The starting design is a 75-residue minibinder that rests its first and third helices against glutathione S-transferase omega.

Target sequence: MSAASARSLGKGSAPPGPVPNGKIRLYSMRFCPYAQRILLVLQARGIGHEVININLKNKPEWFFTKSPLGLVPVLETSQGQLIYESNIICEYLDEAFPGKKLLPEDPYEKACQKMTLELFSKVPSLIISFVRGQNKEDCSGLKEELRKAFSKLDEALINKKTTFFGGNSISMIDYLIWPWFERLEPLELTECISHTPKLKLWMTATRKDPIVTTFFIDPKSYRSFFNLYLQNSIEACDYGL

Starting binder: SKFYKENTGISQPELFKLFGAVMAELFSDDDLTDDERRARLSAFLEKQGFYYDVSKPDFTFDEDLRELQRFLFQN

The predicted pose of the binder on its target:
């Protein structure tokens, strides 16, 4: 919320106390697309929570007791339960809290969203390869793989004939995949959707969602973060604070 | 694939503790290079009966570590 509360915890920081009763805690980093999945779901479901940002270039030793491999996101309940893997965290949040769910109740429609997530499944690793390979001459093979993944997503929208992947209202599948589409522009990858018209319309519609807008980060900030992070700067995770 | 694990009998909670301790040690020592971290992680994995290739030059302690986490704790 405030700049002081958003600043990441690094080496030498005190371990946080227990999660307050009635709250849930997300261990996060402001520029992490996997953590953004959880932030979108928390906001869309109106779930009371707190966020602790971790300096991923200067990880506090205590954090490895919350996340054995030092990864974000991790969710901690007020009972001290720890939940890993961003898609698993999102499904847990949708199941464990009352209110209108982001996943459909119908088993077939729920399976359809999971099948769409499978079509998307190679995109995160492709995007990180672009981040690491920005200064390399030959990225044409990576762009072709990205175009193939986007074509499959475009075909799914064409066949479903809806604005969003789960229907005419935004839902879980859209929130799970949006973070990587947000990062296309700062990585100069928007050319990879030039031939996917339904996916382009989906991007425009999803960008206008108030929940997505709340956590949107501008392309210049992403580029500054990427540059600092690749240089292993301990300032990277706190860029702009 | 080049990823497999032996039946070691170790529980998931004990595995979490062991990996948490190793990773805390590897990232507490600012004098280690990433190559040295990969080598120590590889040796630890083999000692625990996991055959997962972390020695490749492009293994990173962010995205490739996510694949390792899935391998260790979801199968």
């Amino acid at each position: 919320m405030s700049a002081a509360s958003a600043r990441s915890l690094g080496k030498g920081s005190a371990p946080p106390g227990p999660v307050p009763n009635g709250k849930i805690r997300l261990y996060s980093m402001r520029f992490c697309p996997y953590a953004q999945r959880i932030l979108l779901v928390l906001q869309a479901r109106g779930i009371g929570h707190e966020v602790i940002n971790i300096n991923l270039k200067n990880k506090p030793e205590w954090f490895f007791t919350k996340s054995p491999l030092g990864l974000v996101p991790v969710l901690e309940t007020s009972q001290g339960q720890l939940i890993y893997e961003s898609n698993i965290i999102c499904e847990y949040l949708d199941e464990a809290f009352p209110g209108k769910k982001l996943l459909p109740e119908d088993p077939y429609e729920k399976a359809c969203q999971k099948m769409t997530l499978e079509l998307f499944s190679k995109v995160p690793s492709l995007i990180i390869s672009f981040v690491r390979g920005q200064n390399k001459e030959d990225c044409s093979g990576l762009k072709e793989e990205l175009r193939k993944a986007f074509s499959k997503l475009d075909e799914a929208l064409i066949n479903k004939k809806t604005t969003f992947f789960g229907g005419n209202s935004i839902s879980m599948i859209d929130y799970l995949i949006w973070p990587w589409f947000e990062r296309l522009e700062p990585l100069e990858l928007t050319e990879c959707i030039s031939h996917t018209p339904k996916l382009k319309l989906w991007m425009t519609a999803t960008r206008k969602d108030p929940i997505v807008t709340t956590f949107f980060i501008d392309p210049k900030s992403y580029r500054s973060f990427f540059n600092l992070y690749l240089q292993n700067s301990i300032e990277a995770c706190d860029y702009g604070l | 694939s080049k990823f497999y694990k032996e039946n070691t009998g170790i529980s998931q909670p004990e595995l979490f503790k062991l990996f948490g301790a190793v990773m805390a040690e590897l990232f507490s020592d600012d004098d280690l290079t990433d190559d040295e971290r990969r080598a120590r992680l590889s040796a630890f994995l083999e000692k625990q009966g996991f055959y997962y290739d972390v020695s490749k030059p492009d293994f990173t302690f962010d995205e490739d570590l996510r694949e390792l986490q899935r391998f260790l704790f979801q199968n």

The binder's first helix lies over target Phe64 and Pro68, its third runs past target Leu71, Tyr34 and Glu85, and both meet target Leu69. Every structure and binding outcome here is computed, with nothing measured. Each variant is compared with its parent, the best design so far, which changes only when a substitution is carried forward.

## Glutamine 69 to leucine

Binder Gln69 lies against target Leu69 and Leu71 and hydrogen-bonds to Glu85. What happens when it becomes a nonpolar leucine?

Result: The substitution is predicted to impair binding severely, and the binder can no longer be placed reliably. Leucine cannot supply the hydrogen bond, which may leave target Glu85 without a needed partner.

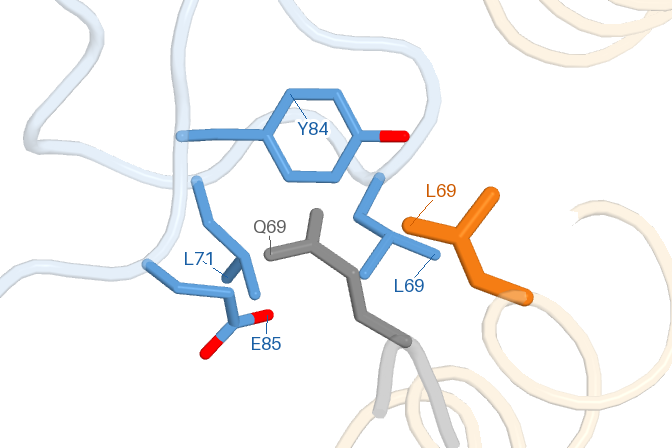
Glutamine 69 to leucine, with the old side chain gray, the new one orange, and target Leu69, Leu71, Tyr84 and Glu85 blue. Dashes in these pictures mark polar contacts in a single prediction; the description keeps to bonds found in a majority of the models.

## Aspartate 62 to serine

Binder Asp62 only grazes target Leu71, Arg132 and Tyr229. How does a small, neutral serine fare?

Result: Serine is predicted to impair binding. It brushes target Leu71 and Tyr229 but no longer reaches Arg132. Contacts are gained elsewhere, so packing explains little; the lost negative charge may matter.

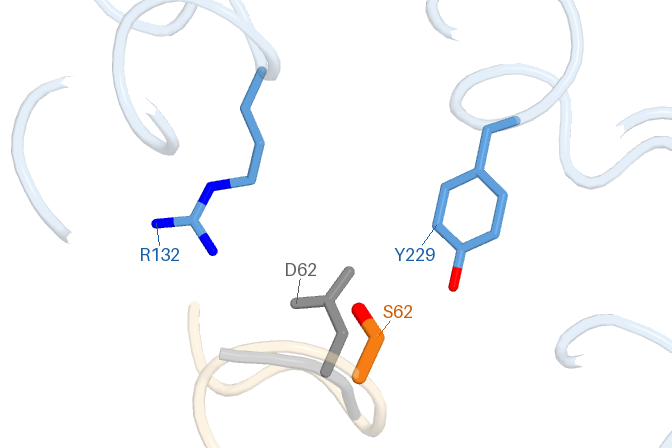
Aspartate 62 to serine, with target Arg132 and Tyr229.

## Glutamate 63 to aspartate

Binder Glu63 hydrogen-bonds to target Tyr34 and leans on Ile128. What does shortening it to aspartate do?

Result: Predicted binding is essentially unchanged. Aspartate keeps target Ile128 and trades the hydrogen bond for a salt bridge with Arg132, plausibly an even exchange.

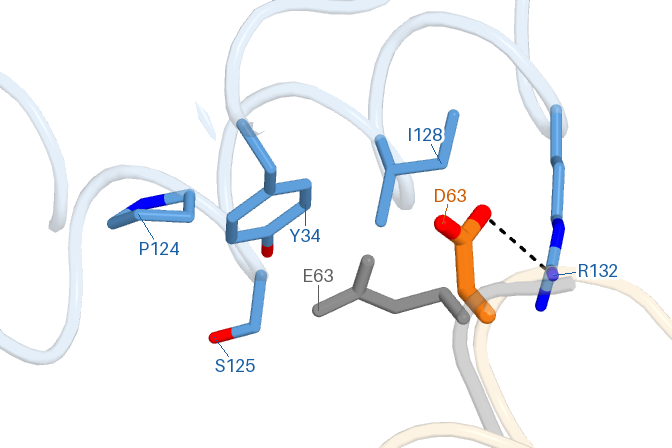
Glutamate 63 to aspartate, with target Tyr34, Ile128 and Arg132.

## Arginine 70 to tyrosine

Binder Arg70, in the third helix, rests against target Glu85 and forms a salt bridge with it. What if it becomes tyrosine?

Result: This variant is predicted to impair binding. Tyrosine makes only glancing contact with target Glu85, and its rigid, uncharged ring probably suits this polar spot poorly.

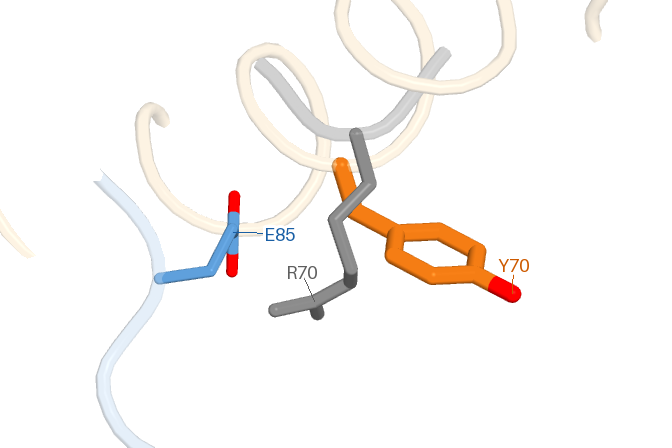
Arginine 70 to tyrosine, beside target Glu85.

## Glycine 20 to glutamine

Binder Gly20, in the first helix, sits just within reach of target Phe64 and Pro68. What comes of giving it a glutamine side chain?

Result: Binding is predicted to be greatly impaired, with no dependable bound arrangement. The helix likely passes too close to the target to fit a long side chain here.

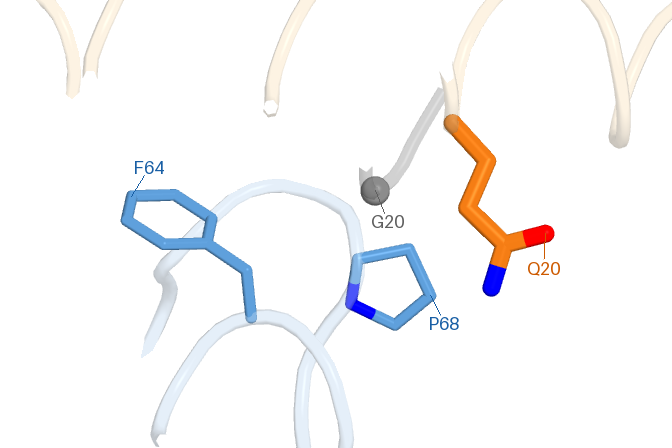
Glycine 20 to glutamine, with target Phe64 and Pro68.

## Glutamine 69 to serine

Binder Gln69 reaches across target Leu69 and Leu71 to hydrogen-bond with Glu85. How does serine, also polar but shorter, compare?

Result: Serine is predicted to impair binding sharply, leaving the binder's placement uncertain. Taken with the leucine variant, this suggests that the position needs both reach and a polar tip.

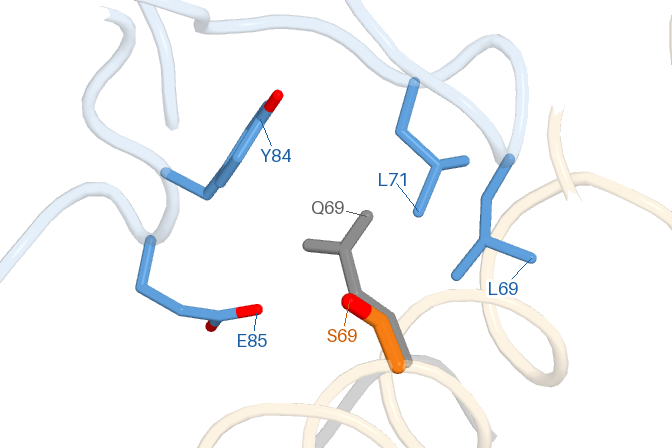
Glutamine 69 to serine, with target Leu69, Leu71, Tyr84 and Glu85.

## Methionine 23 to isoleucine

Binder Met23 nestles against target Phe64 and Leu69. What happens with isoleucine, a hydrophobic residue of similar size?

Result: A large impairment of binding is predicted, and no trustworthy complex emerges. Isoleucine branches next to the backbone and may crowd a space that slender methionine threads through.

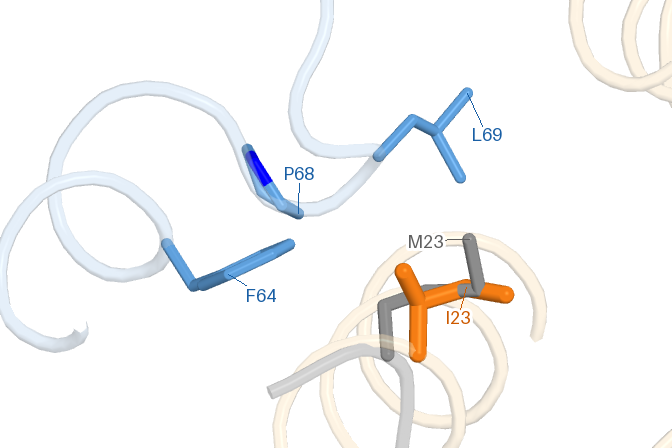
Methionine 23 to isoleucine, with target Phe64, Pro68 and Leu69.

## Methionine 23 to leucine

Leucine branches farther from the backbone than isoleucine. How does it do in place of binder Met23, against target Phe64 and Leu69?

Result: Leucine too is predicted to impair binding severely, again without a reliable placement. Since both branched residues fare badly, methionine's length and flexibility seem to count for more than hydrophobicity alone.

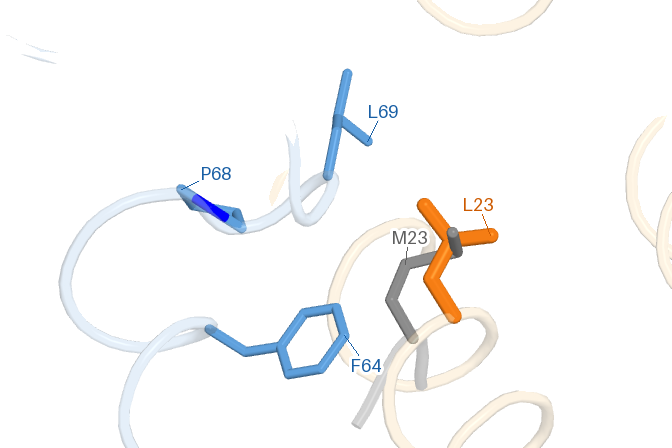
Methionine 23 to leucine, with target Phe64, Pro68 and Leu69.

## Glutamate 63 to threonine

Binder Glu63 touches target Ile128 and hydrogen-bonds to Tyr34. What follows when threonine removes its charge?

Result: Predicted binding stays about level. Threonine contacts target Ile128 and Arg132 and hydrogen-bonds to the latter, so a negative charge appears dispensable here.

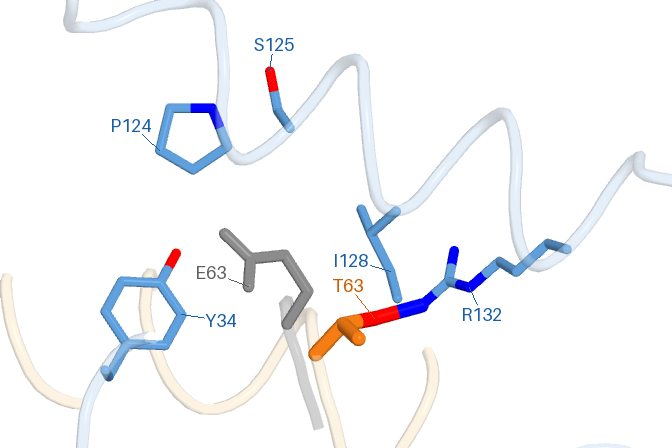
Glutamate 63 to threonine, with target Tyr34, Ile128 and Arg132.

## Phenylalanine 19 to leucine

Binder Phe19, in the first helix, lightly brushes target Pro68. What does exchanging its ring for leucine do?

Result: The substitution is predicted to improve binding greatly and is carried forward. Binder Leu19 settles against target Leu69, while binder Met23 gains contact with target Pro68. The smaller side chain probably lets the helix seat more snugly on this hydrophobic loop.

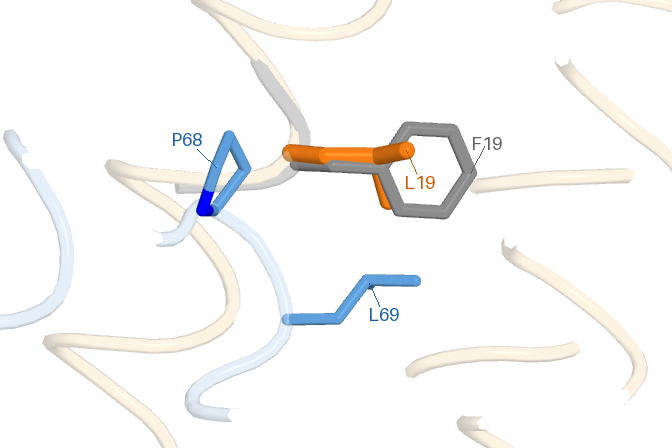
Phenylalanine 19 to leucine, with target Pro68 and Leu69.

## Serine 28 to glycine

Binder Ser28, at the end of the first helix, has only a faint contact with target Lys11. What if glycine replaces it?

Result: Glycine is predicted to improve binding and joins Leu19 in the parent. Its own contact remains faint, but binder Phe27 now meets target Lys59, and binder Phe59 meets target Ile128 and Arg132. Binder Thr60 and Arg66 lose contact with target Arg132 and Leu71, respectively. Glycine's backbone freedom may permit this rearrangement.

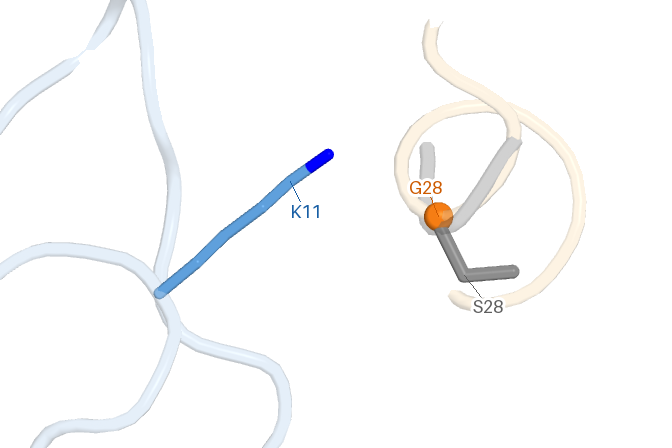
Serine 28 to glycine, near target Lys11.

## Glutamine 69 to arginine

Binder Gln69 still lies on target Leu69 and Leu71 and hydrogen-bonds to Glu85. How does a longer, positively charged arginine fare?

Result: Arginine is predicted to impair binding, although it keeps both leucine contacts and forms a salt bridge with target Glu85. The contacts do not explain the loss; burying a larger, charged group may cost more than it returns.

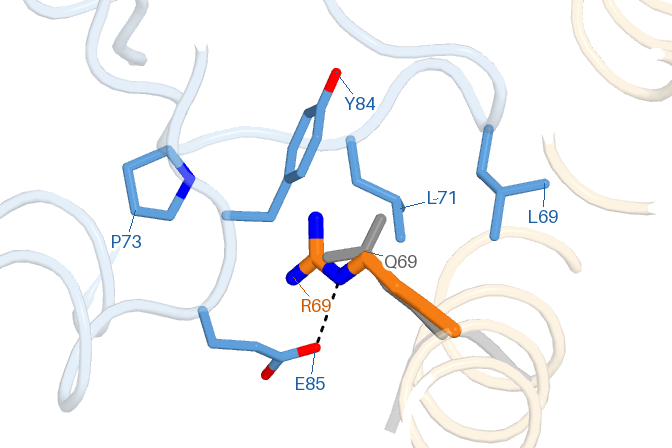
Glutamine 69 to arginine, with target Leu69, Leu71 and Glu85.

## Phenylalanine 59 to valine

Binder Phe59, in a loop, presses against target Ile128, Arg132 and Leu230. What is the effect of a compact valine?

Result: Binding is predicted to be impaired. Valine merely skims target Ser129 and Arg132, and target Lys59 loses its contact with binder Phe27 and its salt bridge with binder Asp62. Binder Thr60 and Arg66 regain their earlier contacts, but valine seems too short to cover the ring's patch.

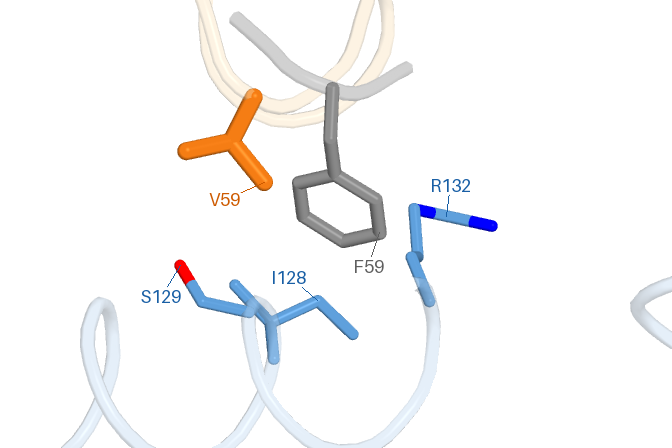
Phenylalanine 59 to valine, with the old binder overlaid on the new pose beside target Ile128, Ser129 and Arg132.

## Glutamate 63 to phenylalanine

In this parent, binder Glu63 simply rests on target Ile128. What happens with an aromatic phenylalanine there?

Result: The change is predicted to impair binding. The ring reaches target Ile128, Arg132 and Leu230, the patch binder Phe59 uses. Despite some gains elsewhere, Phe59 loses target Arg132, and binder Phe27 and Asp62 lose target Lys59. The two rings may compete for one site.

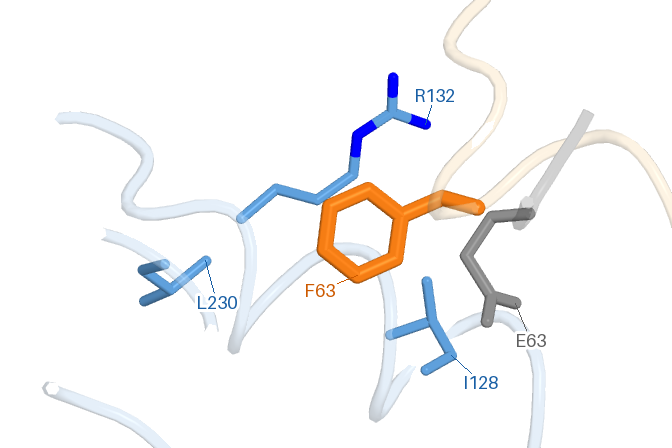
Glutamate 63 to phenylalanine, with target Ile128, Arg132 and Leu230.

## Arginine 70 to methionine

Binder Arg70 now hydrogen-bonds to target Tyr34. How does an uncharged methionine compare?

Result: Predicted binding hardly moves, and the parent stays. Methionine only grazes target Glu85, so the hydrogen bond seems to contribute little. A flexible chain may fit more easily than tyrosine's ring, though those variants have different parents.

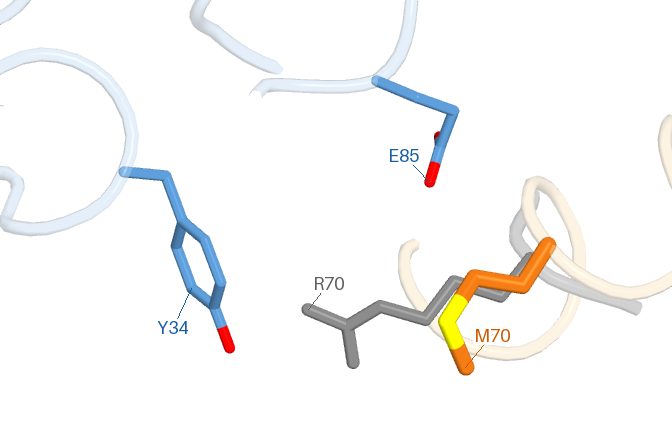
Arginine 70 to methionine, with target Tyr34 and Glu85.

## What the target wants

The best design combines phenylalanine 19 to leucine with serine 28 to glycine. It is predicted to bind far better than the start, with a confidently modelled interface.

Final binder: SKFYKENTGISQPELFKLLGAVMAELFGDDDLTDDERRARLSAFLEKQGFYYDVSKPDFTFDEDLRELQRFLFQN

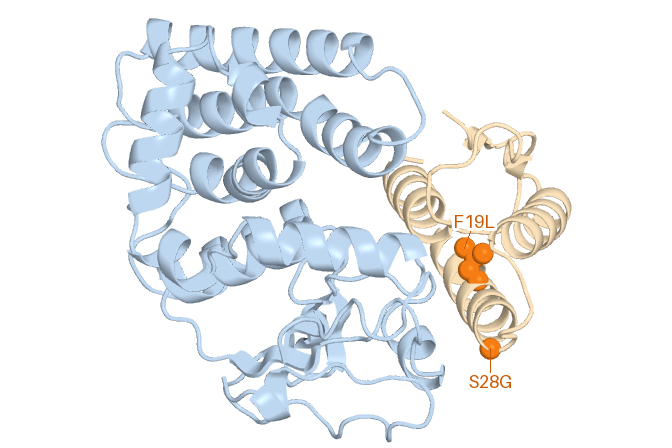
The final complex, with the target pale blue, the binder pale orange, and side chains that differ from the start as orange spheres.

The predictions favor a close hydrophobic fit around target Phe64, Pro68, Leu69 and Leu71, supplied by binder Phe16, Leu19, Met23, Ala24, Phe27, Leu65 and Leu68. Along the binder's first helix, they prefer leucine at 19, unbranched methionine at 23, and glycine at 20 and 28.

Elsewhere, they favor binder Gln69 reaching target Glu85, the ring of binder Phe59 on target Ile128, Arg132 and Leu230, and acidic binder Asp62 near target Lys59. Binder position 63 tolerates glutamate, aspartate or threonine, and 70 accepts arginine or methionine.

The binder residues they disfavor are branched replacements at 23, glutamine at 20, valine at 59, serine at 62, aromatic rings at 63 or 70, and leucine, serine or arginine at 69.